Our target is a CinA domain protein from Synergistota. The site lies where its last helix runs alongside a beta sheet, and takes in the neighboring loops and part of an early helix.

Here is the target: MIDLFPADIKDLSLRLKELCLDGKVKIALAESCTGGLIGGAVTEIAGSSAYFQGTAGTYSNEAKEKILSVSPEVIAKHGAVSSECAEAMAEGALKLYEANMVISVTGVAGPDGGSEEKPVGTVWFGIAGTGRSPSSFRKNFSGERSTIRMKTVRVALETLISGLGGALV

And here is our starting minibinder, 78 residues long: NARDNHSPRDRATIDRLMALMQRLFGGMPAVEEFLRRQVEDDDDIEDLFSTFRMMFKFFSPPVGASDSDAAELERIAQ

Predicted complex (target, then binder):
């Protein structure tokens, strides 16, 4: 047997299942720097198809535009690693998957691609939900590429759990 | 203790932010644990402010949250 994810990630994914089923919530994801790893973590749990609509692995800017309807002007003006792009990705996936709640992630996992303004480890998270304006927040993770990507997976799952376990019910 | 990774000024600011969040989200263990982890993991206090602003905007607290609470968050952020 091969463990694809650390035990803490699997525990988060199990907790997310419980909350989605209890709340009758459909979720979806929009992923860039994680390459589909968040969707991988969610689908590691048997029965996830009951509440998980899918993940859009929009790694390139063109994919964000074509698959998630992110405006080319948003990317040109703010870059792909931005609050504006993260929110647009989340709204795009909310519509595409007909979900109730979406987390998006876009960031610089490194080791290259960082700048002074957006150093390696910068990740924007977008959040979208039915009947709500989108929102976003930023993290600057330390560590190597794999660590940054896995920390991104953890925060994405924790954010969904917080929303479903908190005031959204 | 994640707060030990911050300057004395930043630690005081974090304490004020957490006190505000306890007033608004107290009794919601999932939210409290999430915010505690963000403090533990973040070196940059601006990242914490972005997270707390998201919580106000998207994950509305229980009945009683107000424009004055949002204004207090921004005063702490200054």
């Amino acid at each position: 047997m091969i463990d694809l994810f650390p035990a803490d990630i699997k525990d988060l994914s199990l907790r997310l299942k419980e909350l989605c089923l209890d709340g009758k919530v459909k979720i979806a994801l929009a992923e860039s720097c994680t390459g589909g790893l968040i969707g991988g973590a969610v689908t590691e749990i048997a029965g996830s198809s009951a509440y998980f609509q899918g993940t859009a692995g929009t790694y390139s800017n063109e994919a964000k535009e074509k698959i998630l309807s992110v405006s080319p002007e948003v990317i040109a003006k703010h870059g792909a690693v931005s609050s504006e792009c993260a929110e647009a990705m989340a709204e795009g996936a909310l519509k595409l998957y007909e979900a109730n709640m979406v987390i998006s992630v876009t960031g610089v996992a490194g080791p290259d691609g960082g700048s002074e303004e957006k150093p390696v480890g910068t990740v924007w998270f977008g959040i979208a939900g039915t009947g709500r304006s989108p929102s976003s927040f930023r993290k600057n993770f330390s560590g190597e590429r794999s660590t940054i990507r896995m920390k991104t997976v953890r925060v994405a799952l924790e954010t969904l759990i917080s929303g479903l376990g908190g005031a959204l019910v | 203790n994640a707060r030990d990774n911050h300057s004395p000024r930043d630690r005081a600011t974090i304490d004020r932010l957490m006190a505000l969040m306890q007033r608004l989200f107290g009794g919601m263990p999932a939210v409290e644990e999430f915010l505690r982890r963000q403090v533990e993991d973040d070196d940059d206090i601006e990242d914490l402010f972005s997270t707390f602003r998201m919580m106000f905007k998207f994950f509305s607290p229980p009945v009683g949250a107000s424009d004055s609470d949002a204004a207090e968050l921004e005063r702490i952020a200054q």

All the structures and binding effects are predictions, not measurements, and may be mistaken. The binder approaches mainly with its second and third helices. Mutations are always in the binder, and each design is compared with the best so far, which I call the parent sequence.

We begin with D47Y+S60D, in helix 3. D47 forms a salt bridge with the target's R138 and a hydrogen bond to its N140 backbone, while S60 grazes its R132 and A167. This variant's predicted binding falls far below the parent sequence's. It has no reliable modelled placement, so I can't say which mutation is responsible.

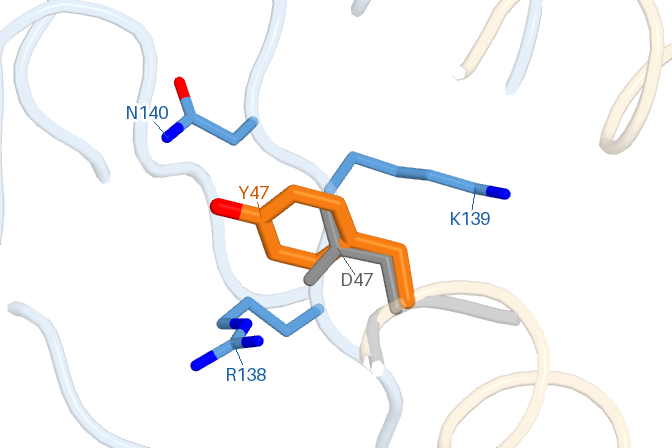
D47Y, laid onto the earlier pose, with the old side chain gray, the new one orange, and target residues R138, K139 and N140 blue. Only one of the repeated predictions is pictured each time, with dashes for its possible hydrogen bonds; the text goes by what most predictions agree on, which may be fewer bonds.

P62D replaces a helix 3 proline that has no lasting contact with the target. Per the model, it probably enhances recognition. The aspartate pairs with the target's R132 and rests against its A167, so complementary charge is the likely reason. We carry P62D forward.

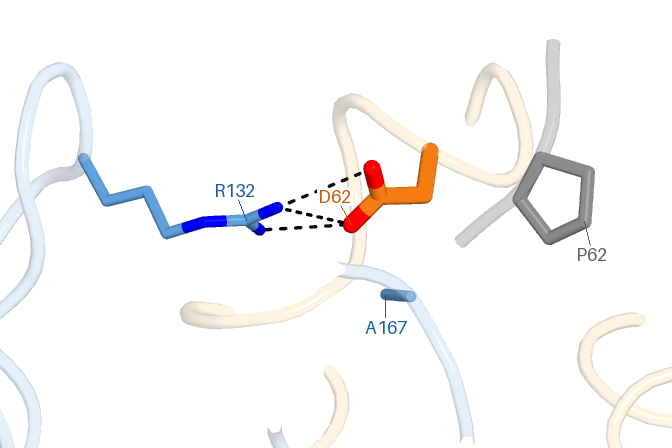
P62D near target R132 and A167, with the old binder laid onto the new pose.

M28N changes a loop methionine lying against the target's G166 and A167. Introducing it is predicted to keep affinity about the same. Asparagine hydrogen-bonds to the target's G165 backbone, perhaps an even trade for the lost packing.

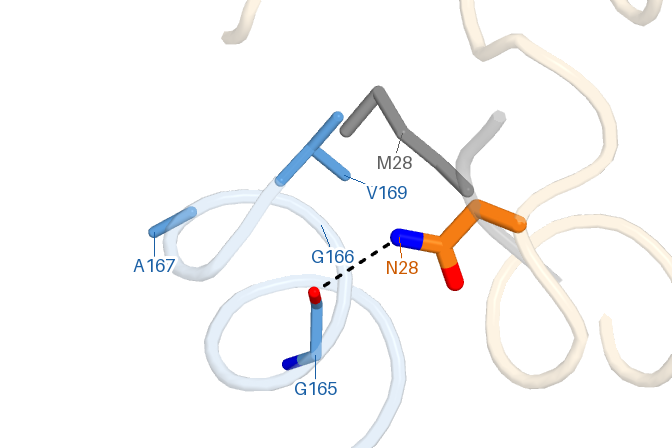
M28N beside target G165, G166, A167 and V169.

M28F puts a ring in place of that same methionine. Affinity is estimated to be close to that of the parent sequence. Phenylalanine also covers the target's G166 and A167, so this position seems tolerant. M28 stays.

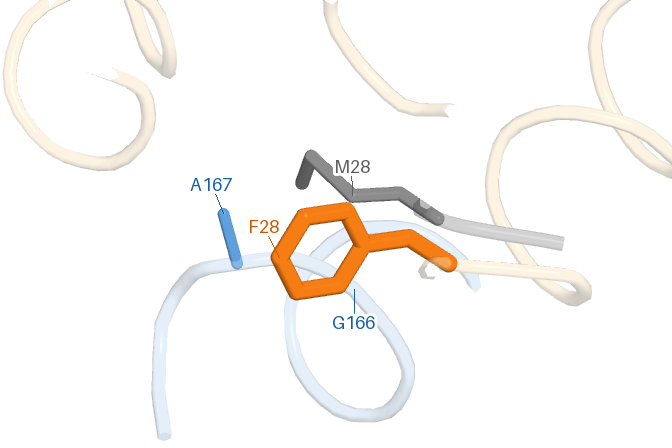
M28F beside target G166 and A167.

Now take A30H+F34Q+Q38W, in helix 2. A30 touches the target's G165, F34 lies across its E158, T159 and S162, and Q38 hydrogen-bonds to its K139. In predicted binding, this variant greatly underperforms the parent sequence. H30 bonds to the target's R15, and Q34 and W38 to its E158. These bonds apparently can't replace the original contacts, though we can't separate the mutations.

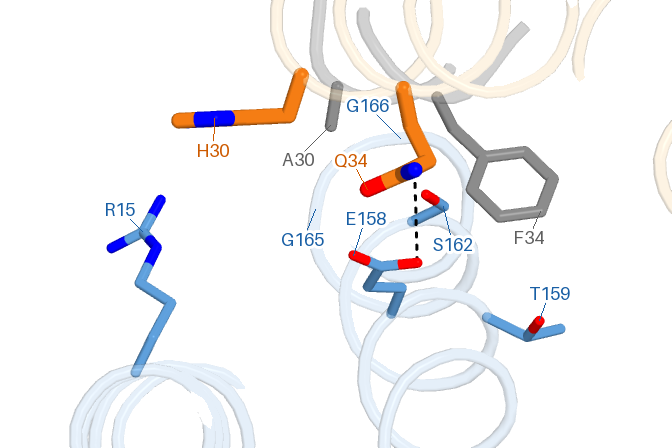
F34Q and A30H with target R15, E158, T159, S162 and G165.

K57S shortens a helix 3 lysine that bonds to the target's P134 backbone and leans on its S135. The model suggests recognition probably stays intact. Serine only brushes S135, so the lysine's contacts look dispensable here. The parent sequence stands.

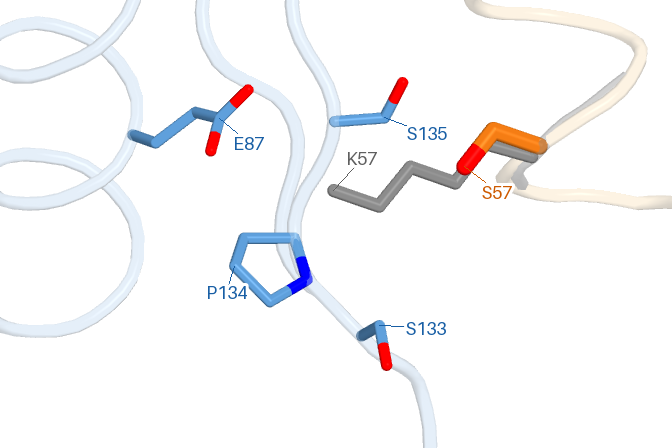
K57S with target E87, S133, P134 and S135.

T51Q+K57H changes that lysine along with T51, which skims the target's F137 and K139. Introducing the pair lowers computed affinity. Q51 reaches the target's F137 and R138 backbone, while H57 hardly meets its S135. Since serine was tolerated at 57, the contacts don't readily explain the drop.

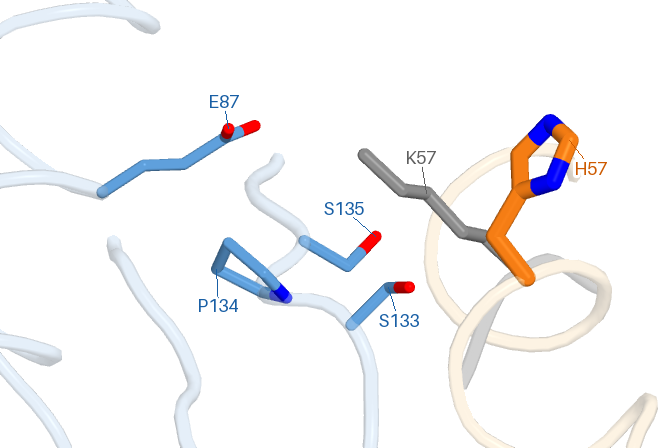
K57H with target E87, S133, P134 and S135.

D47S removes the aspartate that engages the target's R138, K139 and N140. Affinity is estimated to be higher than that of the parent sequence. Serine keeps only the K139 contact, and the binder's Q38 gains a hydrogen bond to the target's E158. Burying a charge means stripping away water, so a small neutral residue may suit this spot better, even without the salt bridge. We keep D47S.

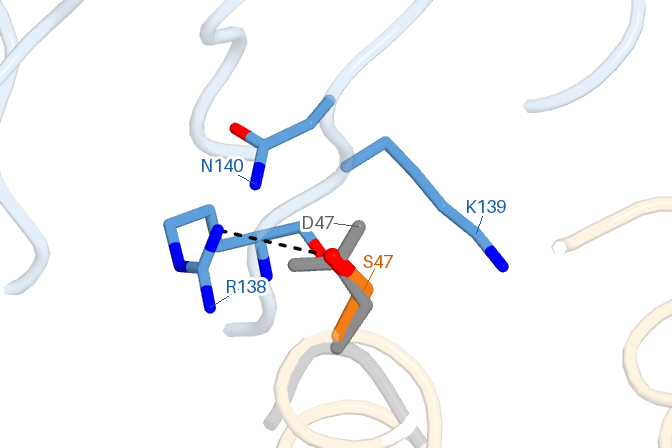
D47S with target R138, K139 and N140.

E32M alters a helix 2 glutamate with no stable partner on the target. The variant's modelled binding outperforms the parent sequence's. Methionine finds no partner either. Elsewhere, the binder's T51 regains a bond to the target's K139, and the binder's D44 loses its salt bridge to the target's R138. Any benefit seems indirect, and E32M goes forward.

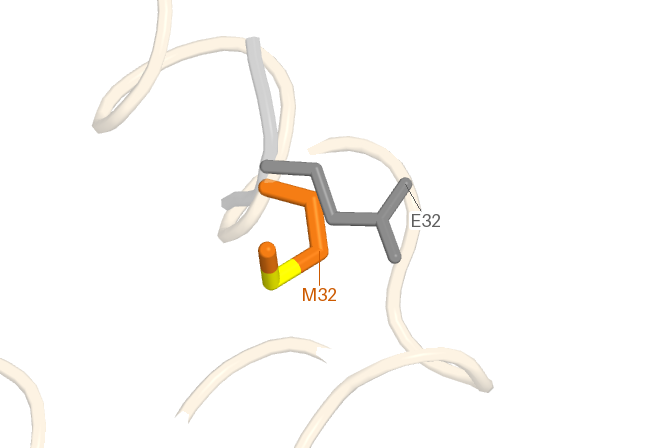
E32M, with no target residue close enough to draw.

Next comes A30N+M55V+F59H. A30 sits against the target's G165, M55 grazes its S162, and F59 rests on its G163. Per the model, the combination probably enhances recognition. N30 and H59 keep those contacts and add hydrogen bonds to the target's R15 and S162 backbone, respectively, while V55 loses touch. The binder's E33 also pairs with R15. Adding polar bonds while preserving packing may be what helps, and all three mutations join the parent sequence.

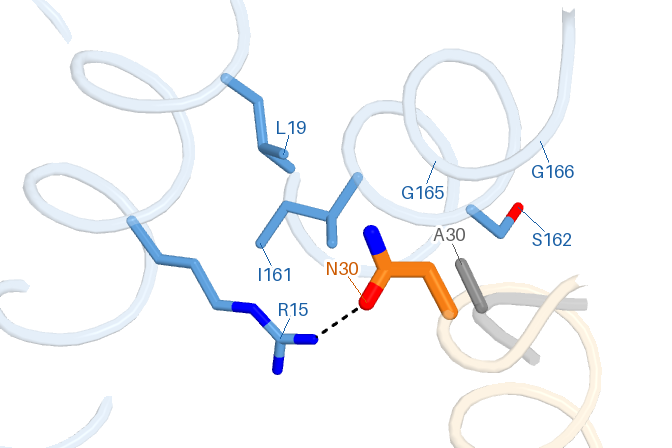
A30N with target R15, L19, S162 and G165.

N30L+T51V replaces residues that hydrogen-bond to the target's R15 and K139, respectively. Introducing them leaves expected affinity about level. L30 nestles against the target's L19 and G165, and V51 against its F137, so nonpolar contact plausibly offsets the lost bonds. The parent sequence is unchanged.

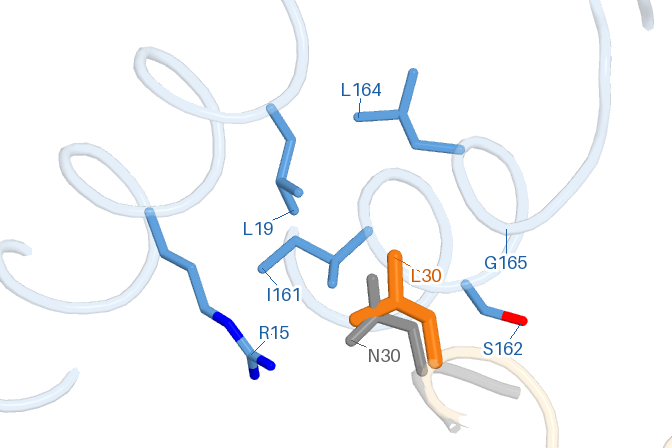
N30L with target R15, L19, I161 and G165.

F34N removes the ring lying across the target's E158, T159 and S162. Estimated affinity is lower than the parent sequence's. Asparagine reaches only S162. Together with the design containing F34Q, this suggests that the target's helix favors a broad nonpolar partner here.

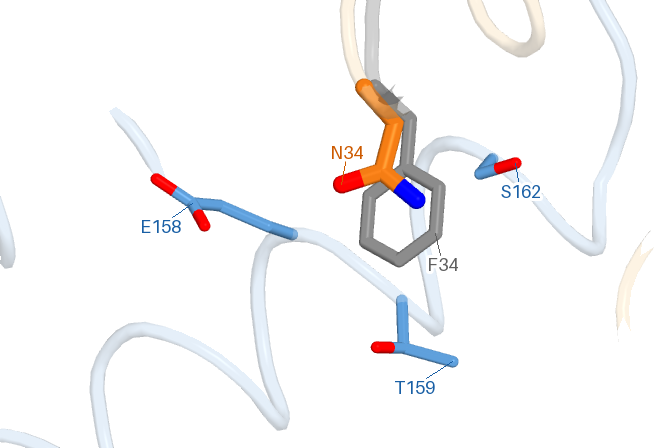
F34N with target E158, T159 and S162.

F58A trims a helix 3 ring seated among the target's M101, I127, G129 and R132. The variant's predicted binding underperforms the parent sequence's. Alanine retains the backbone hydrogen bond to R132 but none of the packing, which points to the ring itself as important.

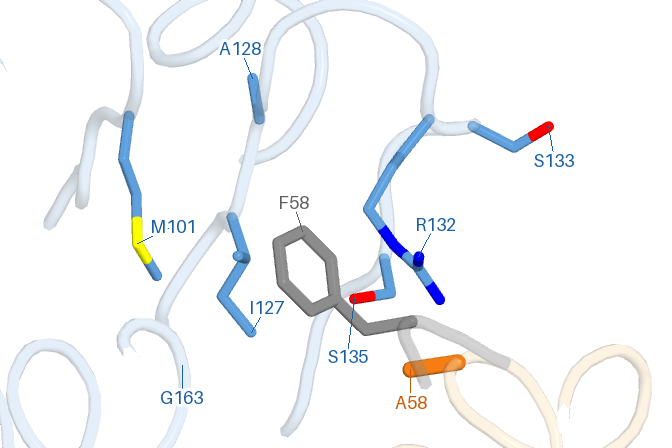
F58A with target M101, I127, R132 and G163.

L48Q+F58M replaces that same ring, plus a leucine that just reaches the target's K139. According to the model, this probably impairs recognition. Q48 makes no lasting contact, and M58 touches the target's I127 and G163 while keeping the backbone bond. A flexible chain may fill this space less well than a ring, although L48Q could contribute.

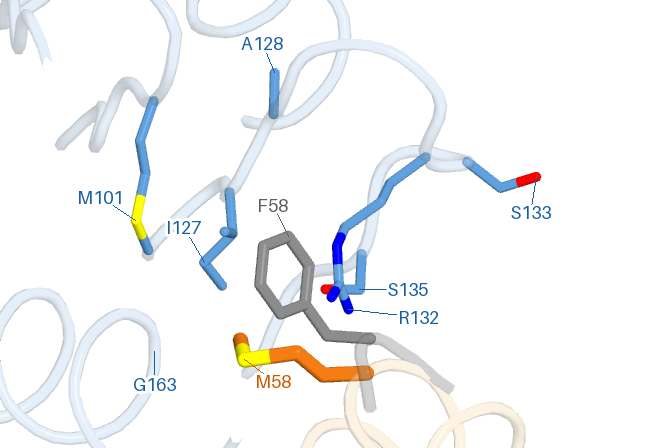
F58M with target M101, I127, R132 and G163.

M54Q changes a helix 3 methionine spread over I127, S135, S136 and F137 of the target's sheet. Introducing it is expected to maintain affinity. Glutamine, similar in length, covers the same residues and hydrogen-bonds to S135, so a nonpolar side chain seems unnecessary. We stay with M54.

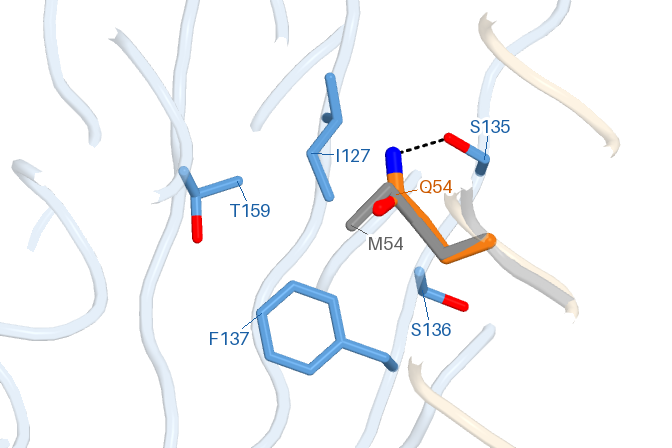
M54Q with target I127, S135, S136 and F137.

F58Y adds a hydroxyl to the ring that meets the target's M101, I127, G129 and R132. Affinity is estimated to be near that of the parent sequence. Tyrosine preserves all those contacts, supporting the idea that the aromatic ring is what counts. F58 remains.

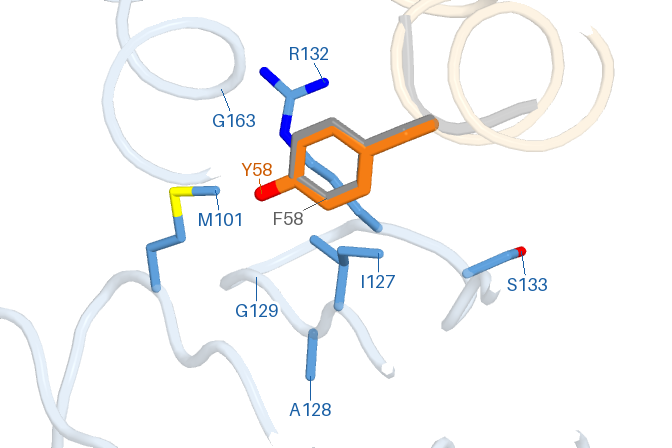
F58Y with target M101, I127, G129 and R132.

In R3Y+N30L, the loop residue R3 has no regular target contact, while N30 bonds to the target's R15 and touches its G165. This variant's computed binding surpasses the parent sequence's. Y3 stays out of the interface, L30 meets the target's L19 and G165, and the binder's D62 gains a bond to the target's A167 backbone. Leucine packing may help, but it brought no net gain alongside T51V, so I can't credit it alone. Both mutations go forward.

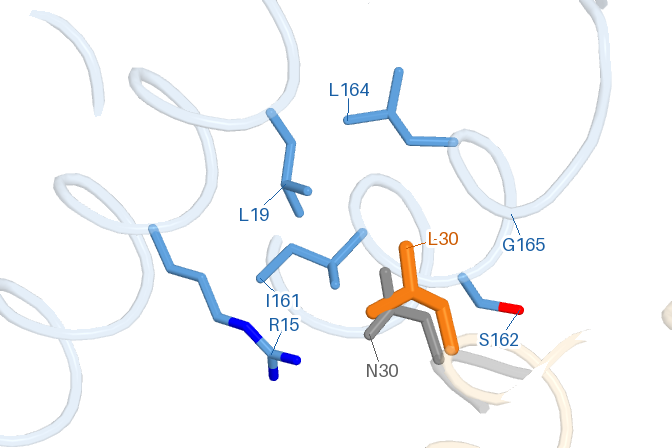
N30L with target R15, L19, I161 and G165.

Consider M28N+M54G+K57R. M28 now only skims the target's G165 and G166, M54 covers its sheet, and K57 engages its P134 and S135. Per the model, recognition is probably preserved. N28 touches G165, G54 keeps just a backbone bond to S135, and R57 adds a salt bridge to the target's E87. That bridge may offset the lost packing, or M54 may contribute little. We don't adopt these mutations.

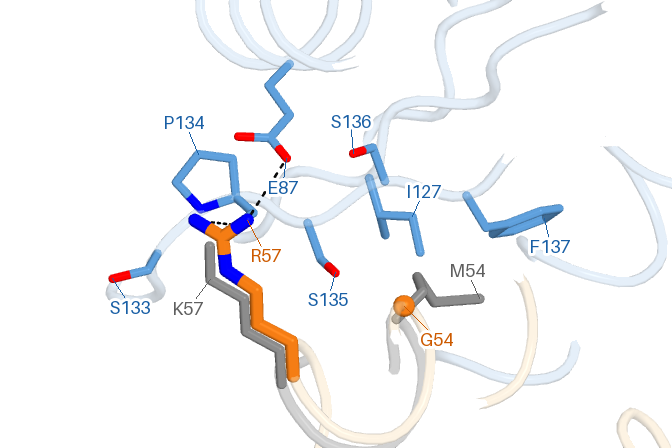
M54G and K57R with target E87, I127, P134, S135 and F137.

The best design of the series is therefore R3Y+A30L+E32M+D47S+M55V+F59H+P62D. It is predicted to bind far better than the start, with a confidently modelled interface.

Here is its sequence: NAYDNHSPRDRATIDRLMALMQRLFGGMPLVMEFLRRQVEDDDDIESLFSTFRMVFKFHSPDVGASDSDAAELERIAQ

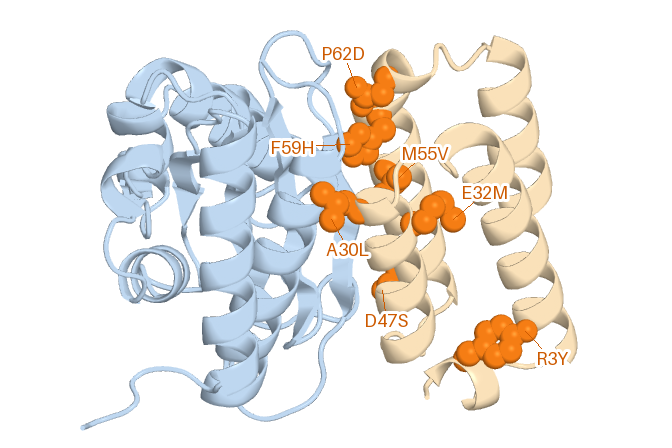
The whole final complex, with the target pale blue, the binder pale orange, and side chains that differ from the start as orange spheres.

So what does this target want? Most clearly, the predictions favor aromatic rings at binder positions 34 and 58: phenylalanine against the target's last helix, and phenylalanine or tyrosine beside its I127 and R132. They also favor an acid at 62 to pair with R132, and a small neutral residue at 47 beside the target's K139. Leucine at 30 and histidine at 59 fit well, though their support comes only from combinations, and methionine at 32 seems to help indirectly. Binder positions 28, 54 and 57 look more forgiving.

The predictions argue against giving up either ring for a small or flexible side chain, and against the pairs D47Y+S60D and T51Q+K57H. They favor adding polar contacts around the aromatic packing while leaving that packing in place.